Designing a minibinder against a Wolbachia HU family protein

A surface that mixes hydrocarbon side chains with charged ones poses a chemical problem: a partner must bury the former without depriving the latter of water or hydrogen bonds. The target here, an HU family DNA-binding protein from an unclassified Wolbachia, offered such a surface to a 93-residue minibinder. All structures and outcomes were computed by a model, and none was tested experimentally.

Target sequence: MSKICGKTYIVDEVAKKLSIKKATVDEIYDAILDVAKCALSDGYRLNLQKIGTLHTVDRKERKSRNPQTGELMTIPQHKGIKFSISEALKESINET

Starting binder: QKKDVDAFNIFIGAAIGLAVLAENGNDDVLKVVTTGLKQLAKINKENGISKRLIKAIVKNLEKLVKRFVSGKEAEETIKVIKEEKKEILKDNQ

The predicted pose of the binder on its target:
């Protein structure tokens, strides 16, 4: 399994930095994600300062082959999520 | 059609401020919540915010107040939240 920085890690670090209970941060974490999900569902761009922006995109109907059967199938028009990285983060992860 | 969400950042600031103040026994909890809601109202008036998003922000603020704040302070804060919700939604015709 790849290394994942999940809820527990984030909650523990934020609780440490703010000197507040982990249980309190856990509730805030869930509330933030609930509001974020609602915003993205309503077509808003979610700006995560210093990290990047999440936004919905419309994907056109297209045809592809089923990798299991080889049969041609139609993937209908649908919505997806795109992430646009901030310049600050791009520089940070590519340090020269 | 795609919009940036300053409302999300206002919610985060209010939620974090609320939790920190409530844990430290600070009676400024109402002020933090009221400041956030007035900022939300300003953004709604300038740019328009979906009713669904306003309701989600308000619902989550009420939930956090109920969990972190007790007694009459919680009741007063929730009452103010509901009053501001009505005003914001009225402007969002």
């Amino acid at each position: 399994m790849s290394k994942i920085c999940g809820k527990t890690y984030i909650v523990d670090e934020v609780a440490k930095k703010l000197s507040i209970k982990k249980a309190t941060v856990d509730e805030i974490y869930d509330a933030i994600l609930d509001v974020a999900k609602c915003a993205l569902s309503d077509g808003y761009r979610l700006n995560l300062q210093k990290i990047g922006t999440l936004h919905t995109v419309d994907r056109k109907e297209r045809k592809s082959r089923n990798p299991q059967t080889g049969e041609l199938m139609t993937i209908p028009q649908h919505k997806g999520i795109k992430f646009s990285i901030s310049e600050a983060l791009k520089e940070s992860i590519n340090e020269t | 059609q795609k919009k940036d969400v300053d409302a999300f950042n206002i919610f985060i600031g209010a939620a974090i401020g609320l939790a920190v103040l409530a844990e430290n026994g600070n009676d400024d909890v109402l002020k933090v919540v009221t400041t956030g809601l007035k900022q939300l109202a300003k953004i709604n008036k300038e740019n328009g915010i979906s009713k669904r998003l306003i309701k989600a922000i308000v619902k989550n603020l009420e939930k956090l107040v109920k969990r972190f704040v007790s007694g009459k302070e919680a009741e007063e804060t929730i009452k103010v939240i509901k009053e501001e919700k009505k005003e914001i939604l009225k402007d969002n015709q």

The binder's first and third helices lay against a helical stretch of the target. Each candidate carried mutations in the binder and was compared with the template, the best design up to that point.

Mutating alanine 56 to asparagine increased predicted affinity. Alanine, in the third helix, had only rested against the target's Cys38. The amide kept that contact and added a hydrogen bond to the target's Asp34, a plausible source of the gain. This candidate became the template.

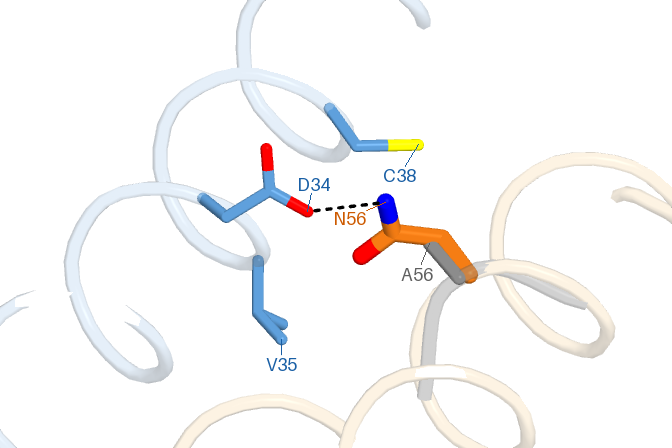
Alanine 56 to asparagine near Asp34, Val35 and Cys38, with the old side chain gray, the new one orange and target residues blue. Throughout, dashed lines are the polar contacts of just the one model drawn; some don't hold up in repeat predictions, and the text doesn't count them.

Phenylalanine 8 to methionine, isoleucine 12 to tyrosine, asparagine 60 to valine and lysine 63 to histidine together lowered predicted affinity sharply. Met8, in the first helix, lost the ring's contacts with the target's Ile32 and Leu46, and binder positions 56 and 60 both stopped hydrogen bonding to the target's Asp34. A new bond from His63 to the target's Glu27 apparently could not compensate.

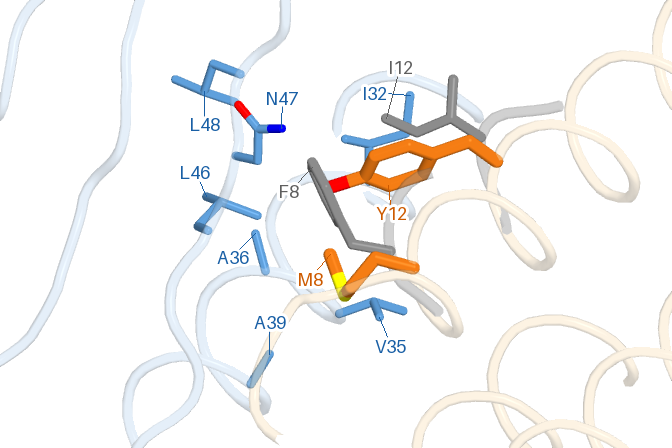
Phenylalanine 8 to methionine and isoleucine 12 to tyrosine, near target Ile32, Val35, Ala36 and Leu46.

Asparagine 56 to tyrosine was computed to be unfavorable. The ring lay against the target's Asp34 and Cys38 without the amide's hydrogen bond, perhaps screening the carboxylate from water while offering nothing in return.

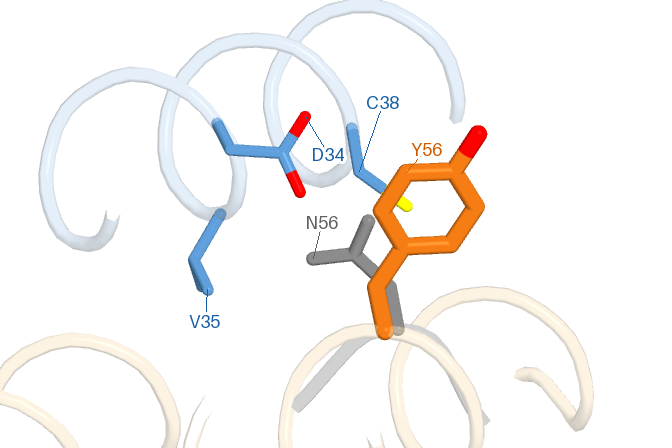
Asparagine 56 to tyrosine beside target Asp34, Val35 and Cys38.

With lysine 3 to arginine, phenylalanine 11 to tyrosine, glutamate 23 to lysine and leucine 53 to proline, predicted affinity fell steeply. The model could not place this binder reliably, so its contacts were unknown. Proline may have distorted the third helix, where Leu53 had covered the target's Cys38, Ala39 and Tyr44.

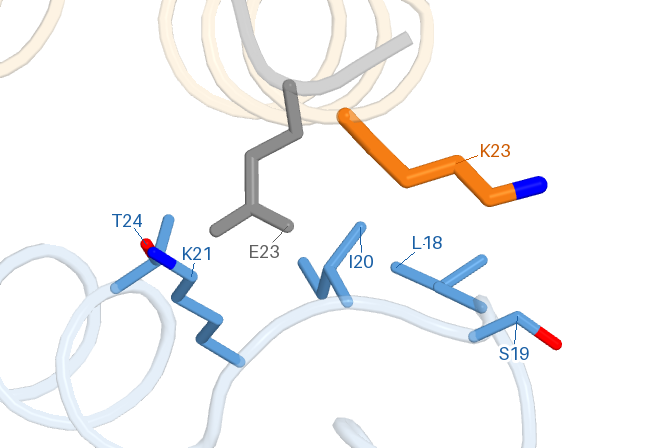
Glutamate 23 to lysine, shown with target Ile20, Lys21 and Thr24.

Combining alanine 15 to leucine, isoleucine 16 to arginine, arginine 52 to tyrosine and leucine 64 to isoleucine was computed to be strongly unfavorable. Tyr52 could not keep the salt bridge to the target's Asp42. Leu15 reached the target's Ile32, but the binder's Phe11 lost it, suggesting that the nonpolar contacts had been rearranged rather than enlarged.

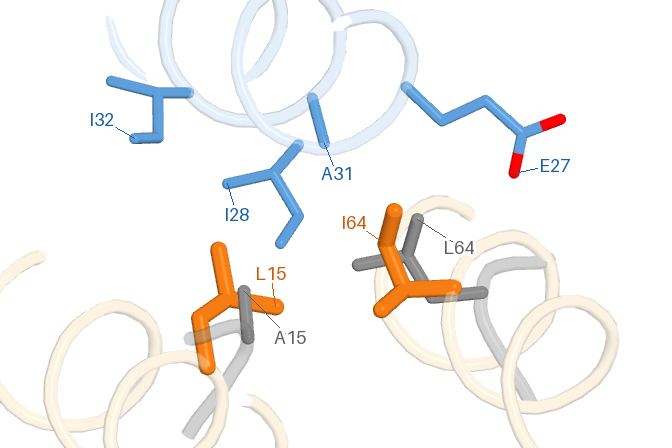
Leucine 64 to isoleucine and alanine 15 to leucine, near target Glu27, Ile28, Ala31 and Ile32.

Isoleucine 57 to arginine caused a large decrease in predicted affinity. Both side chains touched the target's Val35, but arginine brought a charge to that nonpolar spot. The disturbance seemed to spread: the binder's Phe11 left the target's Ala31 and Ile32, and its Lys3 lost a backbone hydrogen bond to the target's Arg45.

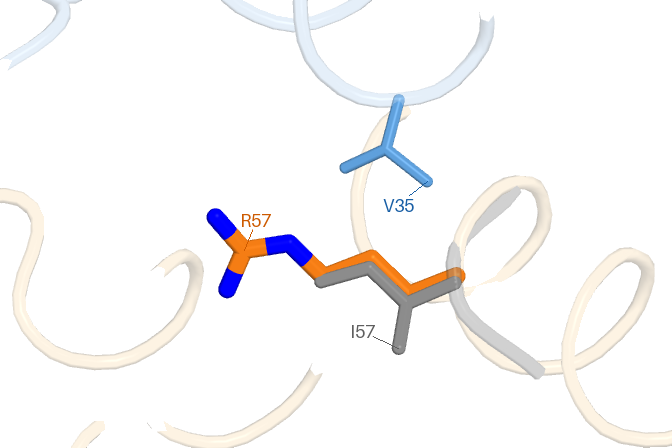
Isoleucine 57 to arginine against target Val35.

Asparagine 9 to glutamate left predicted affinity about the same. Either side chain merely grazed the target's Asn47, and the mutation was not retained.

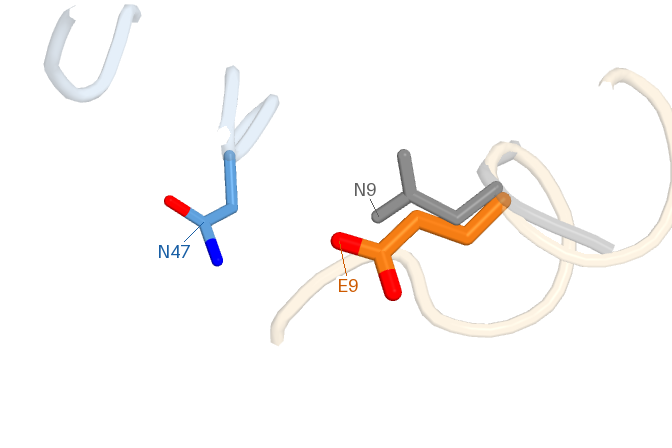
Asparagine 9 to glutamate near target Asn47.

Leucine 64 to serine was highly unfavorable in the calculation. Leucine had lain across the target's Glu27 and Ala31, whereas the small, polar serine only brushed Ile28, probably leaving that part of the target helix poorly covered. The binder's Glu23 also lost its hydrogen bond to the target's Lys21 backbone.

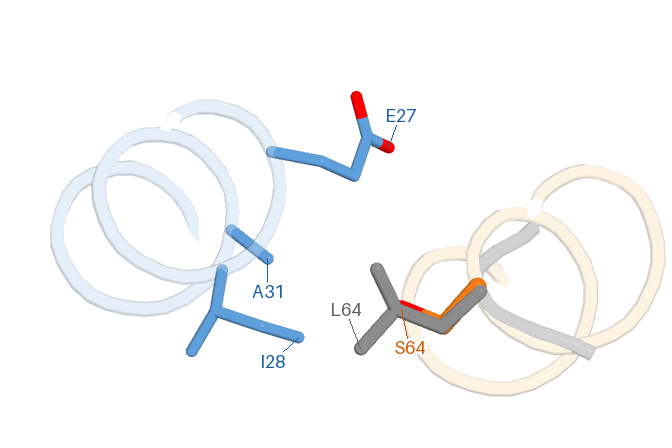
Leucine 64 to serine near target Glu27, Ile28 and Ala31.

Lysine 3 to arginine, isoleucine 12 to threonine, asparagine 24 to lysine and phenylalanine 68 to leucine jointly raised predicted affinity. Arg3 preserved the backbone bond to the target's Arg45, Thr12 still touched the target's Ile32, and Lys24 made no lasting contact. Leu68 retained only the target's Thr24, while the binder's Leu64 took up the contact with the target's Ile28. This repacking may have helped, although no mutation could be credited alone. All four entered the template.

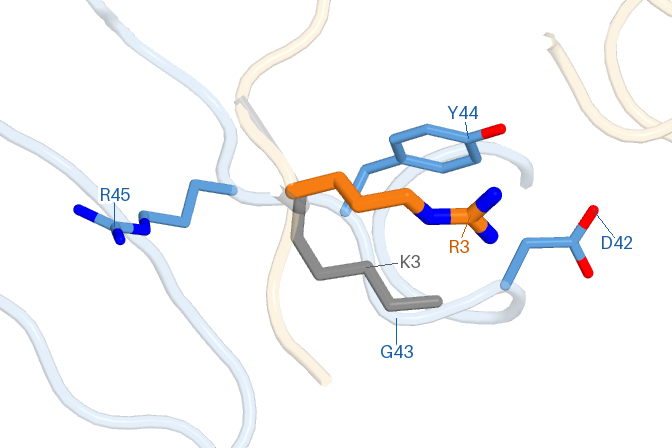
Lysine 3 to arginine beside target Gly43, Tyr44 and Arg45.

Valine 5 to threonine, glutamate 23 to phenylalanine, arginine 52 to glutamine and asparagine 60 to threonine greatly decreased predicted affinity. No trustworthy binding geometry emerged. The set replaced side chains that had bonded to the target's Lys21, Thr24, Asp34 and Asp42, and so may have removed several anchors at once.

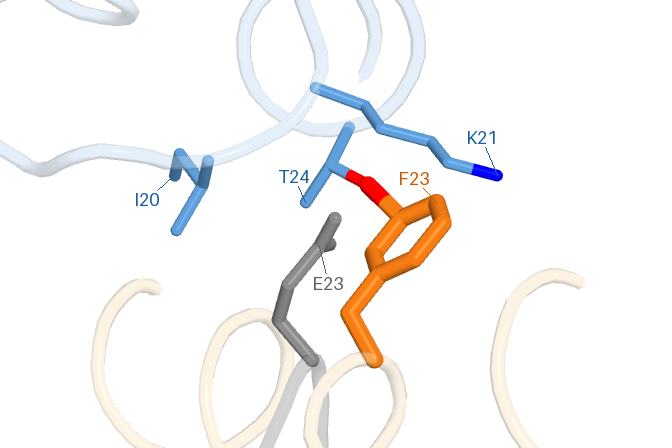
Glutamate 23 to phenylalanine, shown with target Ile20, Lys21 and Thr24.

For lysine 2 to glutamine, valine 20 to aspartate, serine 50 to tryptophan and arginine 52 to threonine, the computed penalty was large. Gln2 and Asp20 had no stable partners. Trp50 leaned on the target's Tyr44 but gave up serine's hydrogen bond to Asp42, and Thr52 offered that carboxylate only a neutral hydrogen bond in place of a salt bridge.

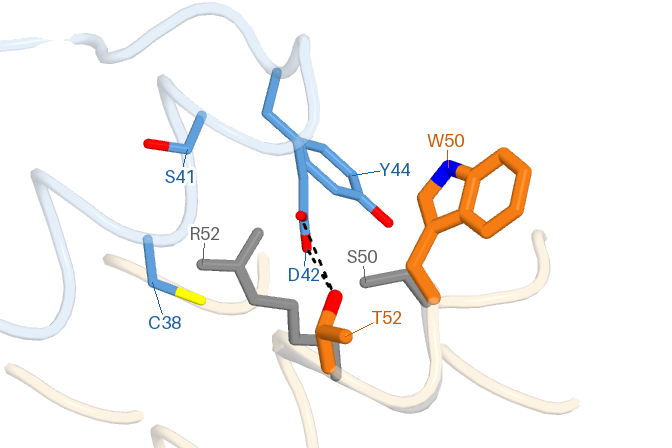
Arginine 52 to threonine and serine 50 to tryptophan, near target Cys38, Asp42 and Tyr44.

Phenylalanine 8 to methionine, glutamate 23 to lysine, leucine 53 to methionine and arginine 67 to lysine sharply reduced predicted affinity. Met8 fell short of the target's Ile32 and Leu48. Lys23 traded hydrogen bonds with the target's Lys21 backbone and Thr24 for one to the Ser19 backbone. Met53 and Lys67 kept their predecessors' contacts, making the first two mutations the likelier causes.

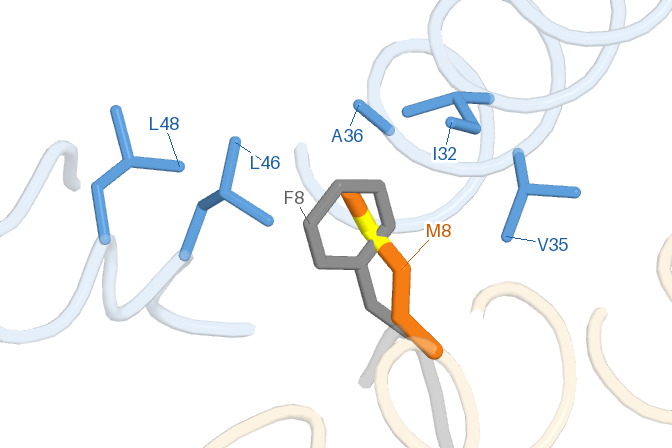
Phenylalanine 8 to methionine among target Ile32, Val35, Ala36, Leu46 and Leu48.

Arginine 67 to lysine alone was computed to be essentially neutral. Either cation formed a salt bridge with the target's Glu27, and the template kept arginine.

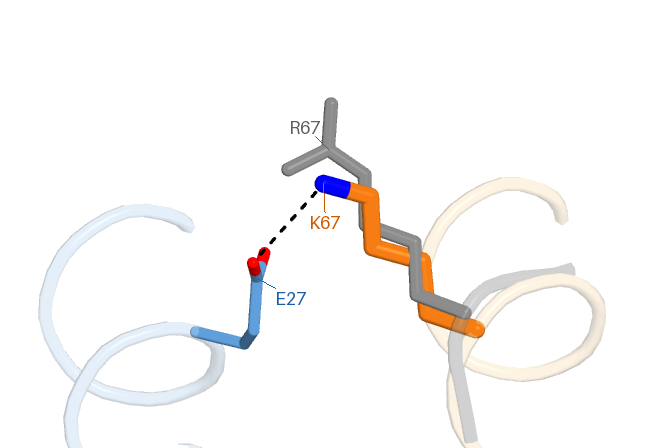
Arginine 67 to lysine opposite target Glu27.

Lysine 2 to proline, aspartate 4 to lysine, alanine 19 to glycine and asparagine 56 to valine made little difference to predicted affinity and were not adopted. The binder lost its contact with the target's His55, its salt bridge to Arg45 and some packing on Ile28. Val56 exchanged the hydrogen bond for packing against the target's Asp34, Val35 and Cys38. The lost interactions were either dispensable or offset, so a hydrogen bond at position 56 did not appear obligatory.

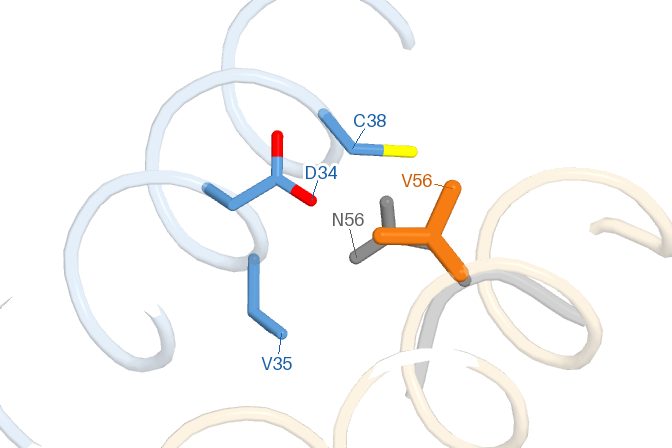
Asparagine 56 to valine beside target Asp34, Val35 and Cys38.

Asparagine 9 to glutamate, now made in the updated template, again had no appreciable effect on predicted affinity. The side chain remained at the fringe, scarcely reaching the target's Asn47, and asparagine stayed.

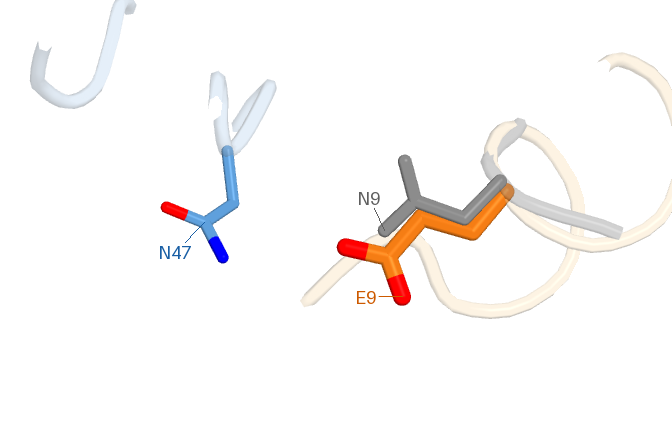
Asparagine 9 to glutamate in the updated template, near target Asn47.

Predicted affinity decreased with alanine 19 to isoleucine, valine 20 to tyrosine, glycine 48 to valine and leucine 64 to valine. The shorter Val64 lost the target's Glu27 and Ala31. Ile19 gained the target's Ile20, but may have displaced the binder's Glu23, which parted from both Ile20 and Lys21. Tyr20 and Val48 made little or no contact.

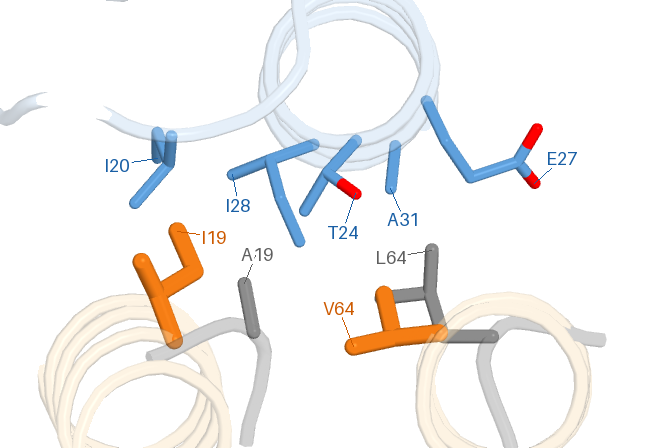
Leucine 64 to valine and alanine 19 to isoleucine, near target Ile20, Glu27, Ile28 and Ala31.

Arginine 3 to lysine, phenylalanine 8 to leucine, glutamate 23 to methionine and arginine 67 to aspartate were together computed to be unfavorable. Leu8 missed the target's Ile32 and Leu48, and Met23 lacked glutamate's hydrogen bonds. Asp67 set a negative charge beside the target's Glu27, although the binder's Lys63 supplied a replacement salt bridge.

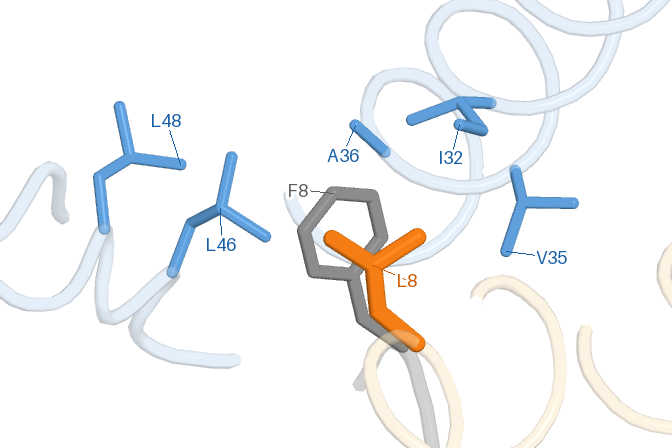
Phenylalanine 8 to leucine among target Ile32, Val35, Ala36, Leu46 and Leu48.

The best design therefore carried alanine 56 to asparagine, lysine 3 to arginine, isoleucine 12 to threonine, asparagine 24 to lysine and phenylalanine 68 to leucine. Its predicted affinity was much higher than that of the starting binder, and its interface was modelled with confidence.

Final binder: QKRDVDAFNIFTGAAIGLAVLAEKGNDDVLKVVTTGLKQLAKINKENGISKRLIKNIVKNLEKLVKRLVSGKEAEETIKVIKEEKKEILKDNQ

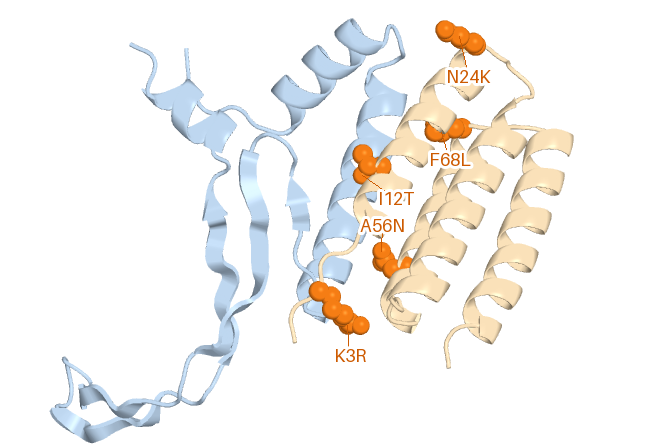
The final complex, with the target pale blue, the binder pale orange and side chains that differ from the start as orange spheres.

The predictions favored a nonpolar center bordered by matched polar groups. The target's Ile28, Ala31, Ile32, Val35 and Leu46 were covered by the binder's Phe8, Phe11, Ile57 and Leu64, with Leu53 extending the patch to Ala39 and Tyr44. Single mutations argued against arginine at position 57 and a small polar residue at 64. The case for an aromatic ring at 8 rested only on combined mutations.

At the border, the target's acids were well served by binder amides at 56 and 60 for Asp34, Ser50 and Arg52 for Asp42, and either arginine or lysine at 67 for Glu27. Position 56 preferred asparagine to alanine or bulky tyrosine, although valine was tolerated in combination. The binder's Glu23 held the target's Lys21 backbone and Thr24. Every candidate replacing Glu23, Arg52 or Asn60 had lower predicted affinity, always alongside other mutations, so the models supported keeping these polar contacts without establishing the worth of each.